Nanobody design against tropinone reductase I

Target, tropinone reductase I: MTALVTGGTRGIGHAVVEELAELGATVYTCSRNEEALNKCLQEWSVKGFKVNGCVCDVSSRPQRVKLIQNVSSAFHGKLNILVSSITPM

Starting nanobody, numbered sequentially along the chain: QVQLVESGGGLVQAGGSLRLSCAASGIISIFDYMAWYRQDPGKQRALVARIESSGTPIYDDSVKGRFTISRDNAKNTVHLQMNSLKPEDTAVYYCNAKDSDTGFLYWGQGTQVTVSS

The predicted pose of the binder on its target:
């Protein structure tokens, strides 16, 4: 089971990443906040979760396109779940 | 799938030296930066040193003059030469890197460094 969760470093996105990873999914996520993402990835690794992440501003169309290309390549074209979590402040 | 693997940790007496190495396995690419972090018992993980693809290093003040970071871009490896080790340097040391093309961030599993007095 493979999933992409945008905005996974806080709020609903963070909860979705953890829930899917606890169910055994391989999860890819992203955040524009590199420091927060790096910290989350370290914490998830300690928990044994299979989570990968990249720095990406999903409000930018070029970066969204590149994110999808990179994730599609990593999944070998198999994405089971897509969750878009953009939290307006 | 890229994995970072640390080696070179161990037990050493104060004043001694260790050389840590971290190698990437998997897809060959160039990292934007490679870094070493350490986690002291009961504390958050902190940056020790970072080296950019250009070879420009950044050090935490507590290790300047004692530690030297270096990287080999062709092998996607980073090293940390740790000299004049002190008991306060005792920690788990973690390798961290950012892929310059994709923006993916990676962490290694850590290597223990123990400095006895």
């Amino acid at each position: 089971m493979t999933a992409l969760v945008t905005g996974g470093t806080r709020g609903i996105g963070h909860a979705v990443v953890e829930e899917l990873a606890e169910l055994g999914a391989t999860v890819y996520t992203c955040s524009r906040n590199e420091e927060a993402l790096n910290k989350c990835l370290q914490e998830w690794s300690v928990k044994g979760f299979k989570v990968n992440g990249c720095v990406c501003d999903v409000s930018s169309r070029p970066q969204r396109v590149k994110l999808i290309q990179n994730v599609s390549s990593a999944f070998h074209g198999k994405l089971n779940i897509l969750v878009s979590s953009i939290t307006p402040m | 799938q890229v994995q970072l693997v640390e080696s070179g940790g161990g037990l050493v007496q104060a004043g001694g030296s260790l050389r840590l190495s971290c190698a990437a396995s998997g897809i060959i690419s160039i990292f934007d930066y490679m870094a070493w972090y350490r986690q002291d018992p009961g504390k958050q993980r902190a940056l020790v040193a970072r080296i950019e693809s250009s070879g420009t290093p950044i050090y935490d003040d507590s290790v300047k003059g004692r530690f030297t970071i270096s990287r080999d871009n062709a092998k996607n490896t980073v090293h940390l030469q740790m000299n004049s080790l002190k008991p306060e340097d005792t920690a788990v040391y973690y390798c961290n890197a950012k892929d310059s093309d994709t923006g993916f961030l990676y962490w290694g599993q850590g290597t223990q460094v123990t400095v006895s007095s």

All structures and outcomes here are computed predictions, not laboratory measurements.

Round 1. Is F104V likely to strengthen binding over the starting nanobody? Prediction: No, it is probably neutral. F104, in the binder's CDR3, rests against target residues Y28, N52, G53 and C54, whereas valine keeps only C54. Elsewhere, binder R45 gains a hydrogen bond to target Q42, and binder L105 gains contact with target E34 and V55. Either these gains offset the loss or the ring contributes little. The starting sequence remains the template, the best design so far and the basis for the next change.

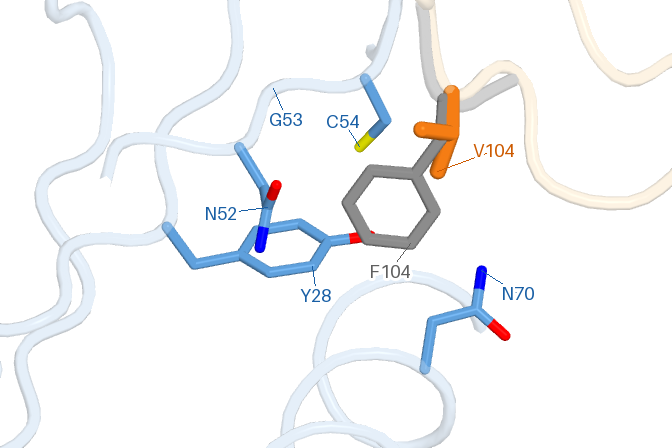
F104V near target Y28, N52, G53 and C54, with the old side chain in gray, the new one in orange and target residues in blue. In every panel, a dashed line is a polar contact in that particular model; some don't hold up in repeat predictions, and the text doesn't count them.

Round 2. Does predicted binding survive G103Q intact? Prediction: Yes, and it improves. G103 in CDR3 makes a backbone-to-backbone hydrogen bond with V55, on a strand of the target. Glutamine keeps that bond and lays a side chain against V55. The added packing may explain the gain, and replacing a flexible glycine may also steady the loop. G103Q joins the template.

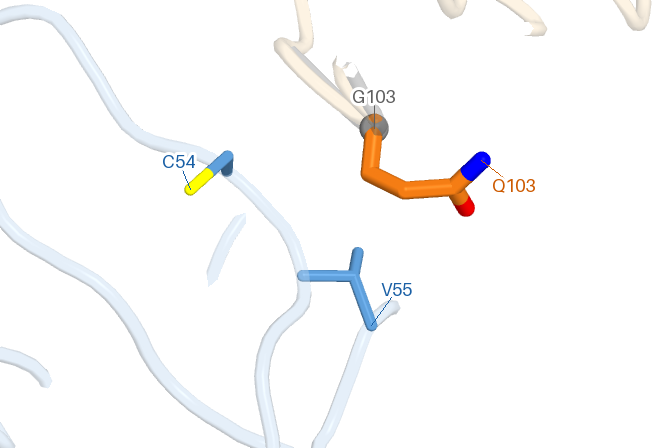
G103Q beside target C54 and V55.

Round 3. Is the I58K variant predicted to bind the target more strongly? Prediction: No, it appears comparable. Position 58 lies in the binder's CDR2, where neither isoleucine nor lysine makes a lasting contact with the target. The new positive charge seems to have no partner across the interface, and the template keeps I58.

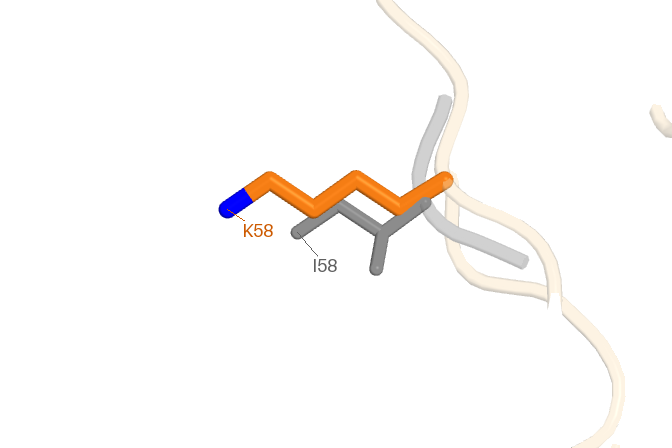
I58K, with no target residue near enough to show.

Round 4. Is the S53L variant expected to bind worse than the template? Prediction: No, they are comparable. Binder position 53, also in CDR2, has no stable contact with the target as either serine or leucine, so the larger nonpolar side chain has no target surface to cover. Binder F104 registers a contact with target N52 in this variant, without evident benefit. S53 stays.

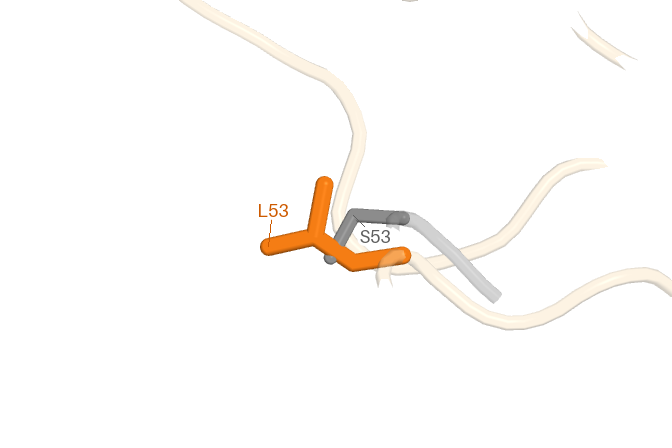
S53L, with no target residue in close range.

Round 5. Does L105M raise, lower or preserve predicted binding? Prediction: It lowers it sharply. L105 in CDR3 nestles against L37, N38 and L41 on a target helix while its backbone hydrogen bonds to the backbone of target G53. Methionine keeps that bond and touches E34, L37 and N38, but loses L41. Binder K98 also stops packing against target E34. The unbranched, more flexible side chain probably fills this site less well, and the template keeps leucine.

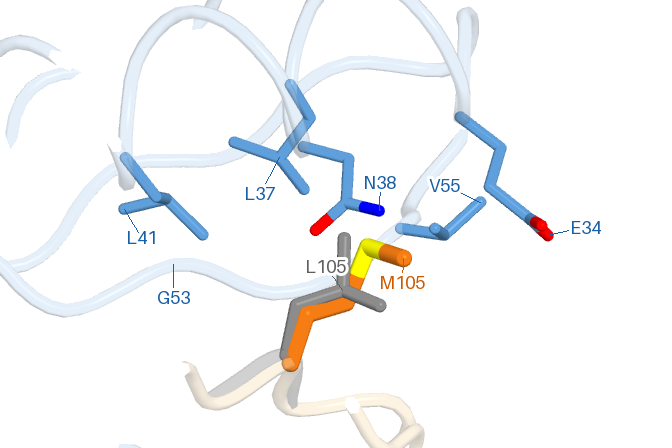
L105M among target E34, L37, N38, L41, G53 and V55.

Round 6. Does F31M enhance modelled binding to the target? Prediction: No, binding is essentially unaltered. Although position 31 belongs to the binder's CDR1, neither phenylalanine nor methionine engages the target consistently. Exchanging one nonpolar side chain for another here seems to matter little, and F31 stays.

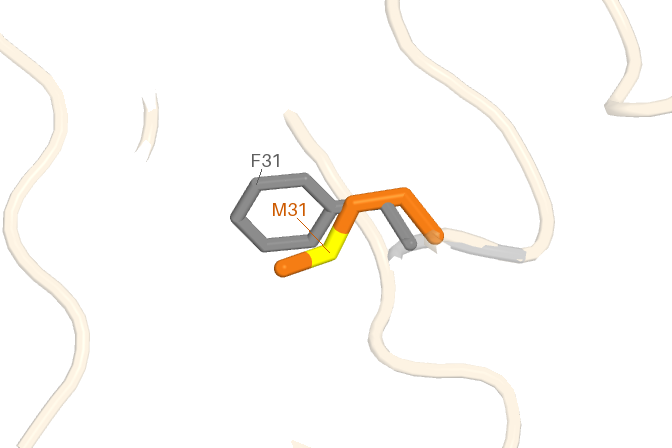
F31M, with no target residue close enough to appear.

Round 7. Is N96S likely to strengthen binding? Prediction: No, it probably weakens it greatly. N96 in the binder's CDR3 hydrogen bonds to N38 on the target helix. With serine, the nanobody has no reliable placement on the target, so its new contacts cannot be read. Serine can form hydrogen bonds, but it is shorter and may fail to reach N38. The template keeps N96.

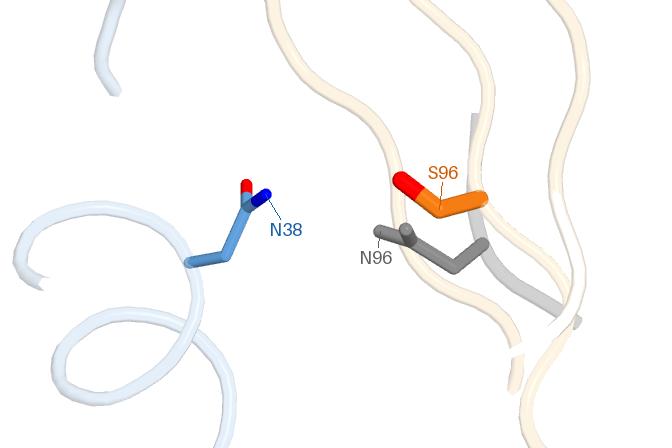
N96S beside target N38.

Round 8. Does predicted binding survive K98R intact? Prediction: No, it weakens. K98 in CDR3 packs against target E34 and forms a salt bridge with it. Arginine does both as well, so the contacts do not explain the drop. Its broader charged group may fit less comfortably, but that is conjecture. Lysine is retained.

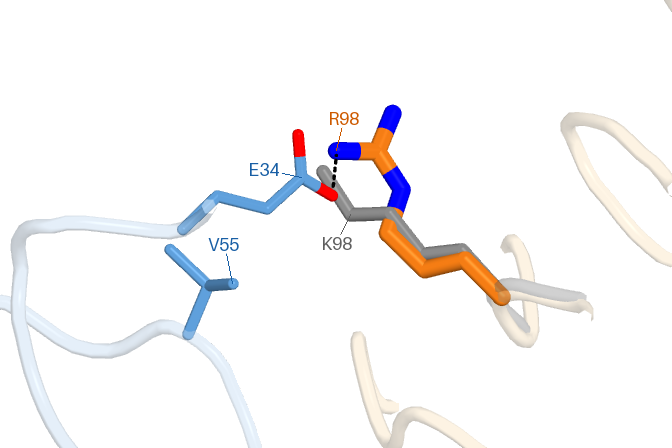
K98R near target E34 and V55.

Round 9. Is the Q103M variant predicted to bind more strongly? Prediction: No, it appears comparable. Like glutamine, methionine keeps the backbone hydrogen bond to target V55 and leans on that residue. Since a nonpolar side chain serves about as well, glutamine's amide is probably not what matters at this position. Q103 remains in the template.

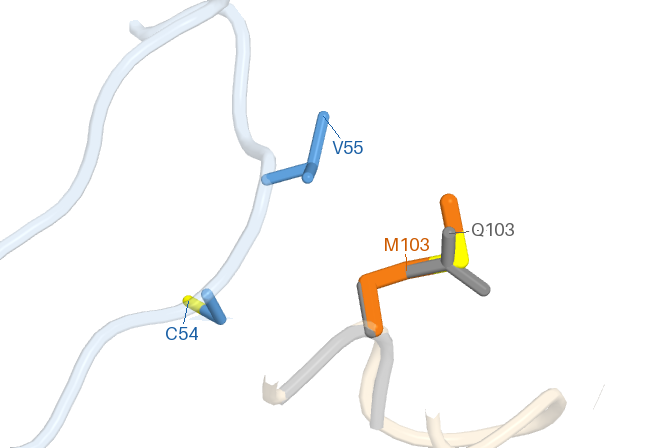
Q103M beside target C54 and V55.

Round 10. Is the Y33W variant expected to bind worse than the template? Prediction: No, it is better. In the current template, Y33 in CDR1 hydrogen bonds to target E34. Tryptophan also forms a hydrogen bond to E34 and packs against it too. The indole offers both an NH donor and a broad flat face, which plausibly suits a glutamate with its charged tip and nonpolar stem. Y33W is carried forward alongside G103Q.

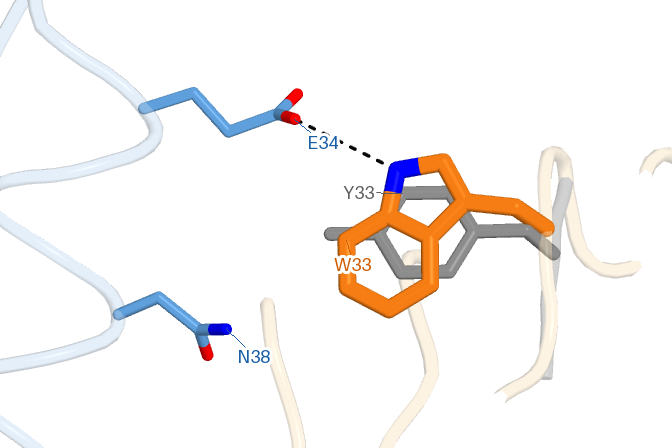
Y33W near target E34 and N38.

Round 11. Does Q103N raise, lower or preserve predicted binding? Prediction: It preserves it. Asparagine retains the backbone bond and the packing with target V55, and adds a further hydrogen bond to the V55 backbone. Binder L105 also comes into contact with V55. These additions bring no clear gain, perhaps because the new bond only replaces one made with water. The template keeps Q103.

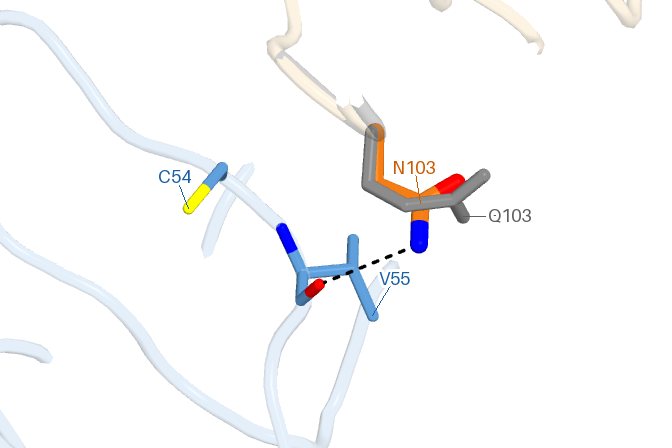
Q103N beside target C54 and V55.

Round 12. Does L105F enhance modelled binding? Prediction: No, it reduces binding severely. Leucine bridges two parts of the target, with its side chain on helix residues L37, N38 and L41 and its backbone bonded to strand residue G53. Phenylalanine yields no dependable binding position. Its rigid ring may be the wrong shape for this space, despite being hydrophobic. L105 stays.

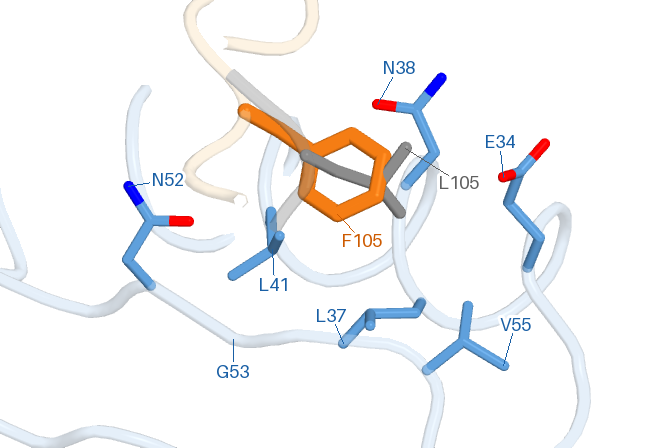
L105F among target E34, L37, N38, L41, G53 and V55.

Round 13. Is T102W likely to strengthen binding? Prediction: No, it probably weakens it. T102 in CDR3 rests on N70, in another helix of the target. Tryptophan touches the same residue and finds no further partner, while binder L105 gains contact with target V55. The contacts give no clear cause for the loss, though a bulky ring may be poorly suited to this polar spot. Threonine is kept.

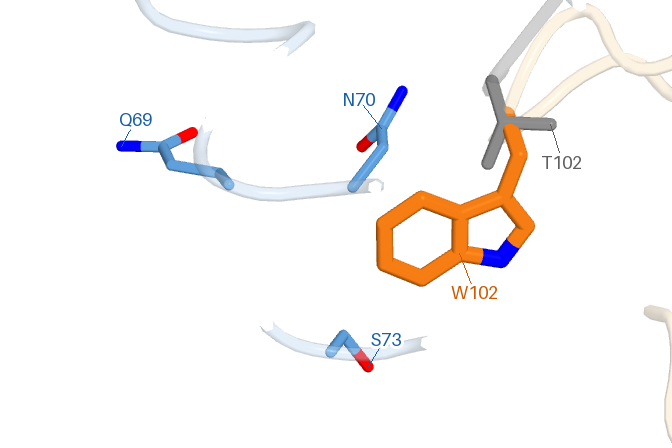
T102W near target Q69, N70 and S73.

Round 14. Does predicted binding survive N96E intact? Prediction: No, it weakens markedly. The asparagine that hydrogen bonds to target N38 gives way to a longer, negatively charged side chain, and no trustworthy arrangement of the complex emerges. Glutamate cannot donate a hydrogen bond as the amide can, and its charge may be costly to bury. The uncharged serine also fares badly, so charge is unlikely to be the whole explanation. N96 stays.

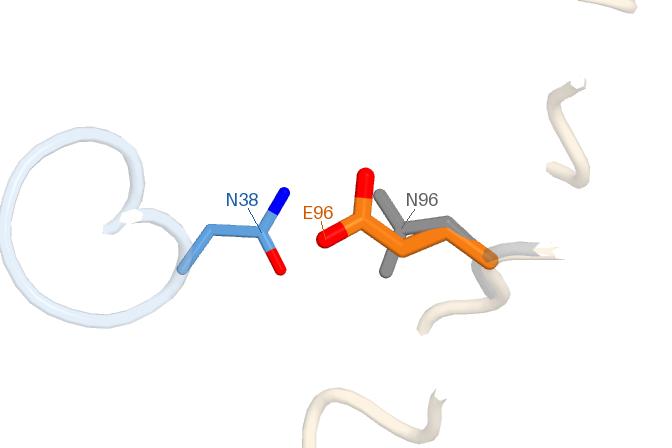
N96E beside target N38, with the variant overlaid on the template's pose.

Round 15. Is the L105V variant predicted to bind more strongly? Prediction: No, it appears to bind far more weakly. With valine, the nanobody's position on the target becomes uncertain. Valine is one carbon shorter and branches next to the backbone, so it may fall short of the surface that leucine covers on target L37, N38 and L41. Being branched and nonpolar seems insufficient, and the template keeps L105.

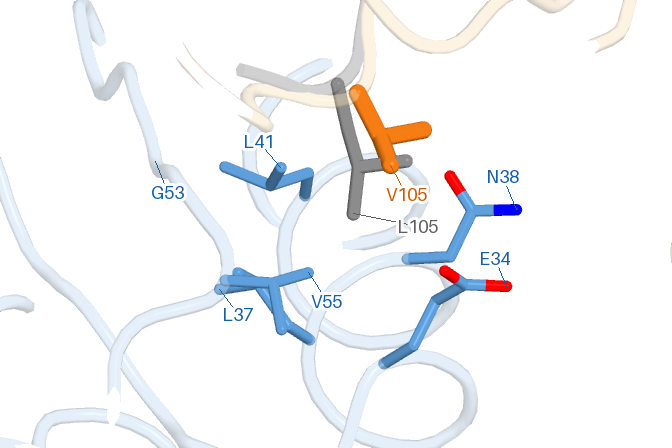
L105V near target E34, L37, N38, L41, G53 and V55, with the variant overlaid on the template's pose.

Round 16. Is the F104A variant expected to bind worse than the template? Prediction: No, it is better. Phenylalanine lies across target Y28, N52, G53 and C54, whereas alanine only grazes Y28, G53 and C54. Reduced contact does not itself explain a gain. A very small side chain may let the neighbouring binder residues 103 and 105 settle against the target strand. Valine, neutral in an earlier template, may be too large to give the same relief. F104A joins G103Q and Y33W in the template.

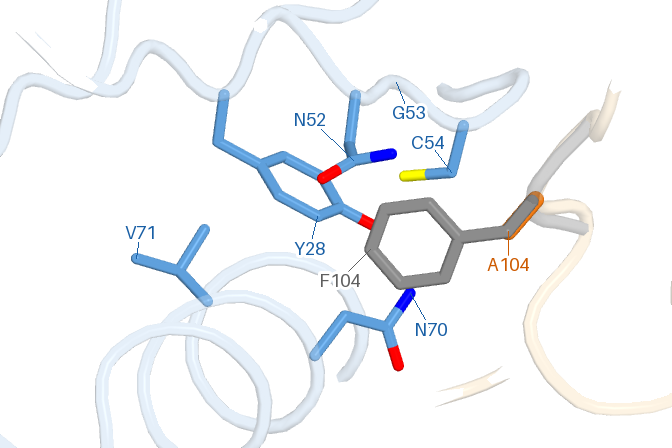
F104A near target Y28, N52, G53 and C54.

Round 17. Does L105Y raise, lower or preserve predicted binding? Prediction: It lowers it substantially. In this template, leucine contacts target E34, L37, N38 and L41. Tyrosine keeps the backbone bond to G53 and adds a hydrogen bond to E34, but loses L41, as methionine does. The nanobody shifts, so that binder W33 loses both its bond and its packing with E34, and binder R45 no longer packs on target Q42. Binder Q39 gains a hydrogen bond to Q42, while binder A104 and Y106 meet target Y28 and N52, respectively. These gains apparently cannot pay for the disrupted fit, and L105 stays.

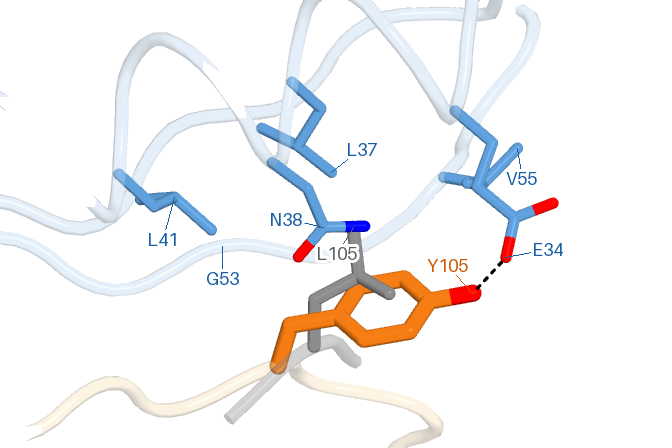
L105Y among target E34, L37, N38, L41, G53 and V55.

Round 18. Does L105W enhance modelled binding? Prediction: No, it reduces binding drastically. Tryptophan leaves the complex without a credible pose. Its double ring probably cannot occupy leucine's place against the target helix while the backbone stays paired with target G53. This agrees with the results for the other aromatic side chains here, and the template keeps leucine.

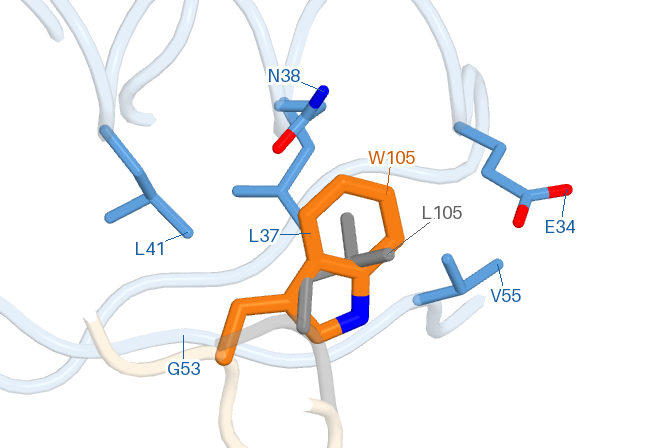
L105W among target E34, L37, N38, L41, G53 and V55.

Round 19. Is N96Q likely to strengthen binding? Prediction: No, it probably weakens it greatly. Glutamine has the same amide that asparagine uses to bond with target N38, set one carbon farther out, yet the nanobody again finds no reliable placement. Together with serine and glutamate, this suggests that the site needs an amide at just the right reach. N96 is retained.

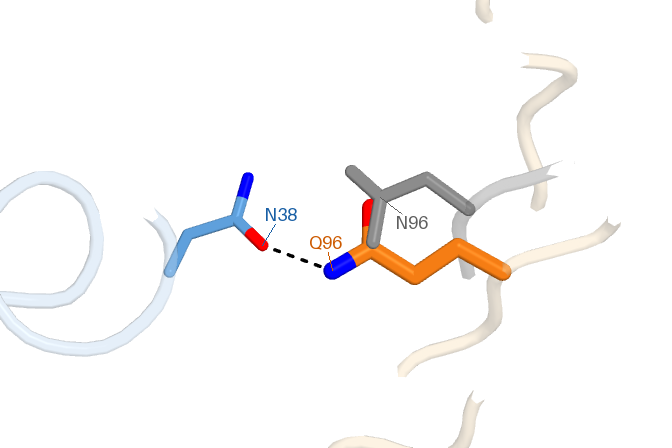
N96Q beside target N38, with the variant overlaid on the template's pose.

The best design overall is Y33W/G103Q/F104A. It is predicted to bind far better than the starting nanobody, and its interface is modelled with confidence.

Final sequence: QVQLVESGGGLVQAGGSLRLSCAASGIISIFDWMAWYRQDPGKQRALVARIESSGTPIYDDSVKGRFTISRDNAKNTVHLQMNSLKPEDTAVYYCNAKDSDTQALYWGQGTQVTVSS

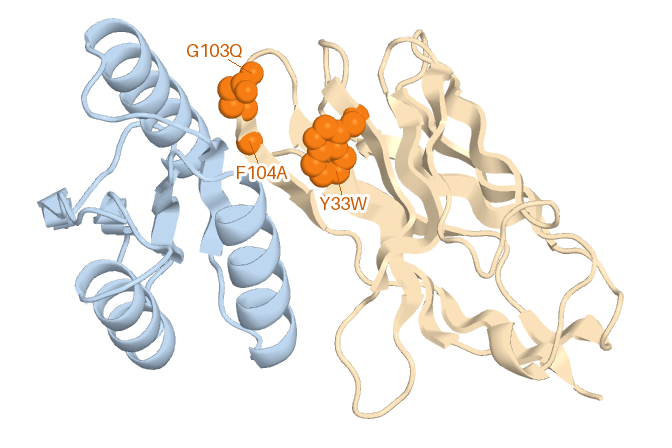
The final complex, with the target in pale blue, the binder in pale orange and the side chains that differ from the start as orange spheres.

The predictions favor a binder that grips the target helix from E34 to Q42 while pairing its CDR3 backbone with G53 and V55 on the adjacent strand. The most demanding binder positions are 105, where leucine fits against E34, L37, N38 and L41, and 96, where asparagine bonds to N38. Every replacement tried at either is far worse, even close chemical relatives. Around target E34, tryptophan is preferred at binder position 33, and lysine is preferred to arginine for the salt bridge from 98.

Along the strand, the predictions favor a side chain at binder position 103 that can rest on V55, with glutamine, methionine and asparagine about equal, and a small alanine at 104. The final model also has binder W107 bonding to target N38 and packing on N38, L41 and Q42, binder R45 against target Q42, a salt bridge from binder D101 to target K66, and a hydrogen bond from binder Q1 to the backbone of target A74. Those binder positions are untested.

The changes to avoid, on these predictions, are a different shape at 105, a different length or charge at 96, and a bulky ring at 102, where threonine packs on target N70 and bonds to it through the backbone. The changes tried away from the interface, at binder positions 31, 53 and 58, offer no predicted benefit.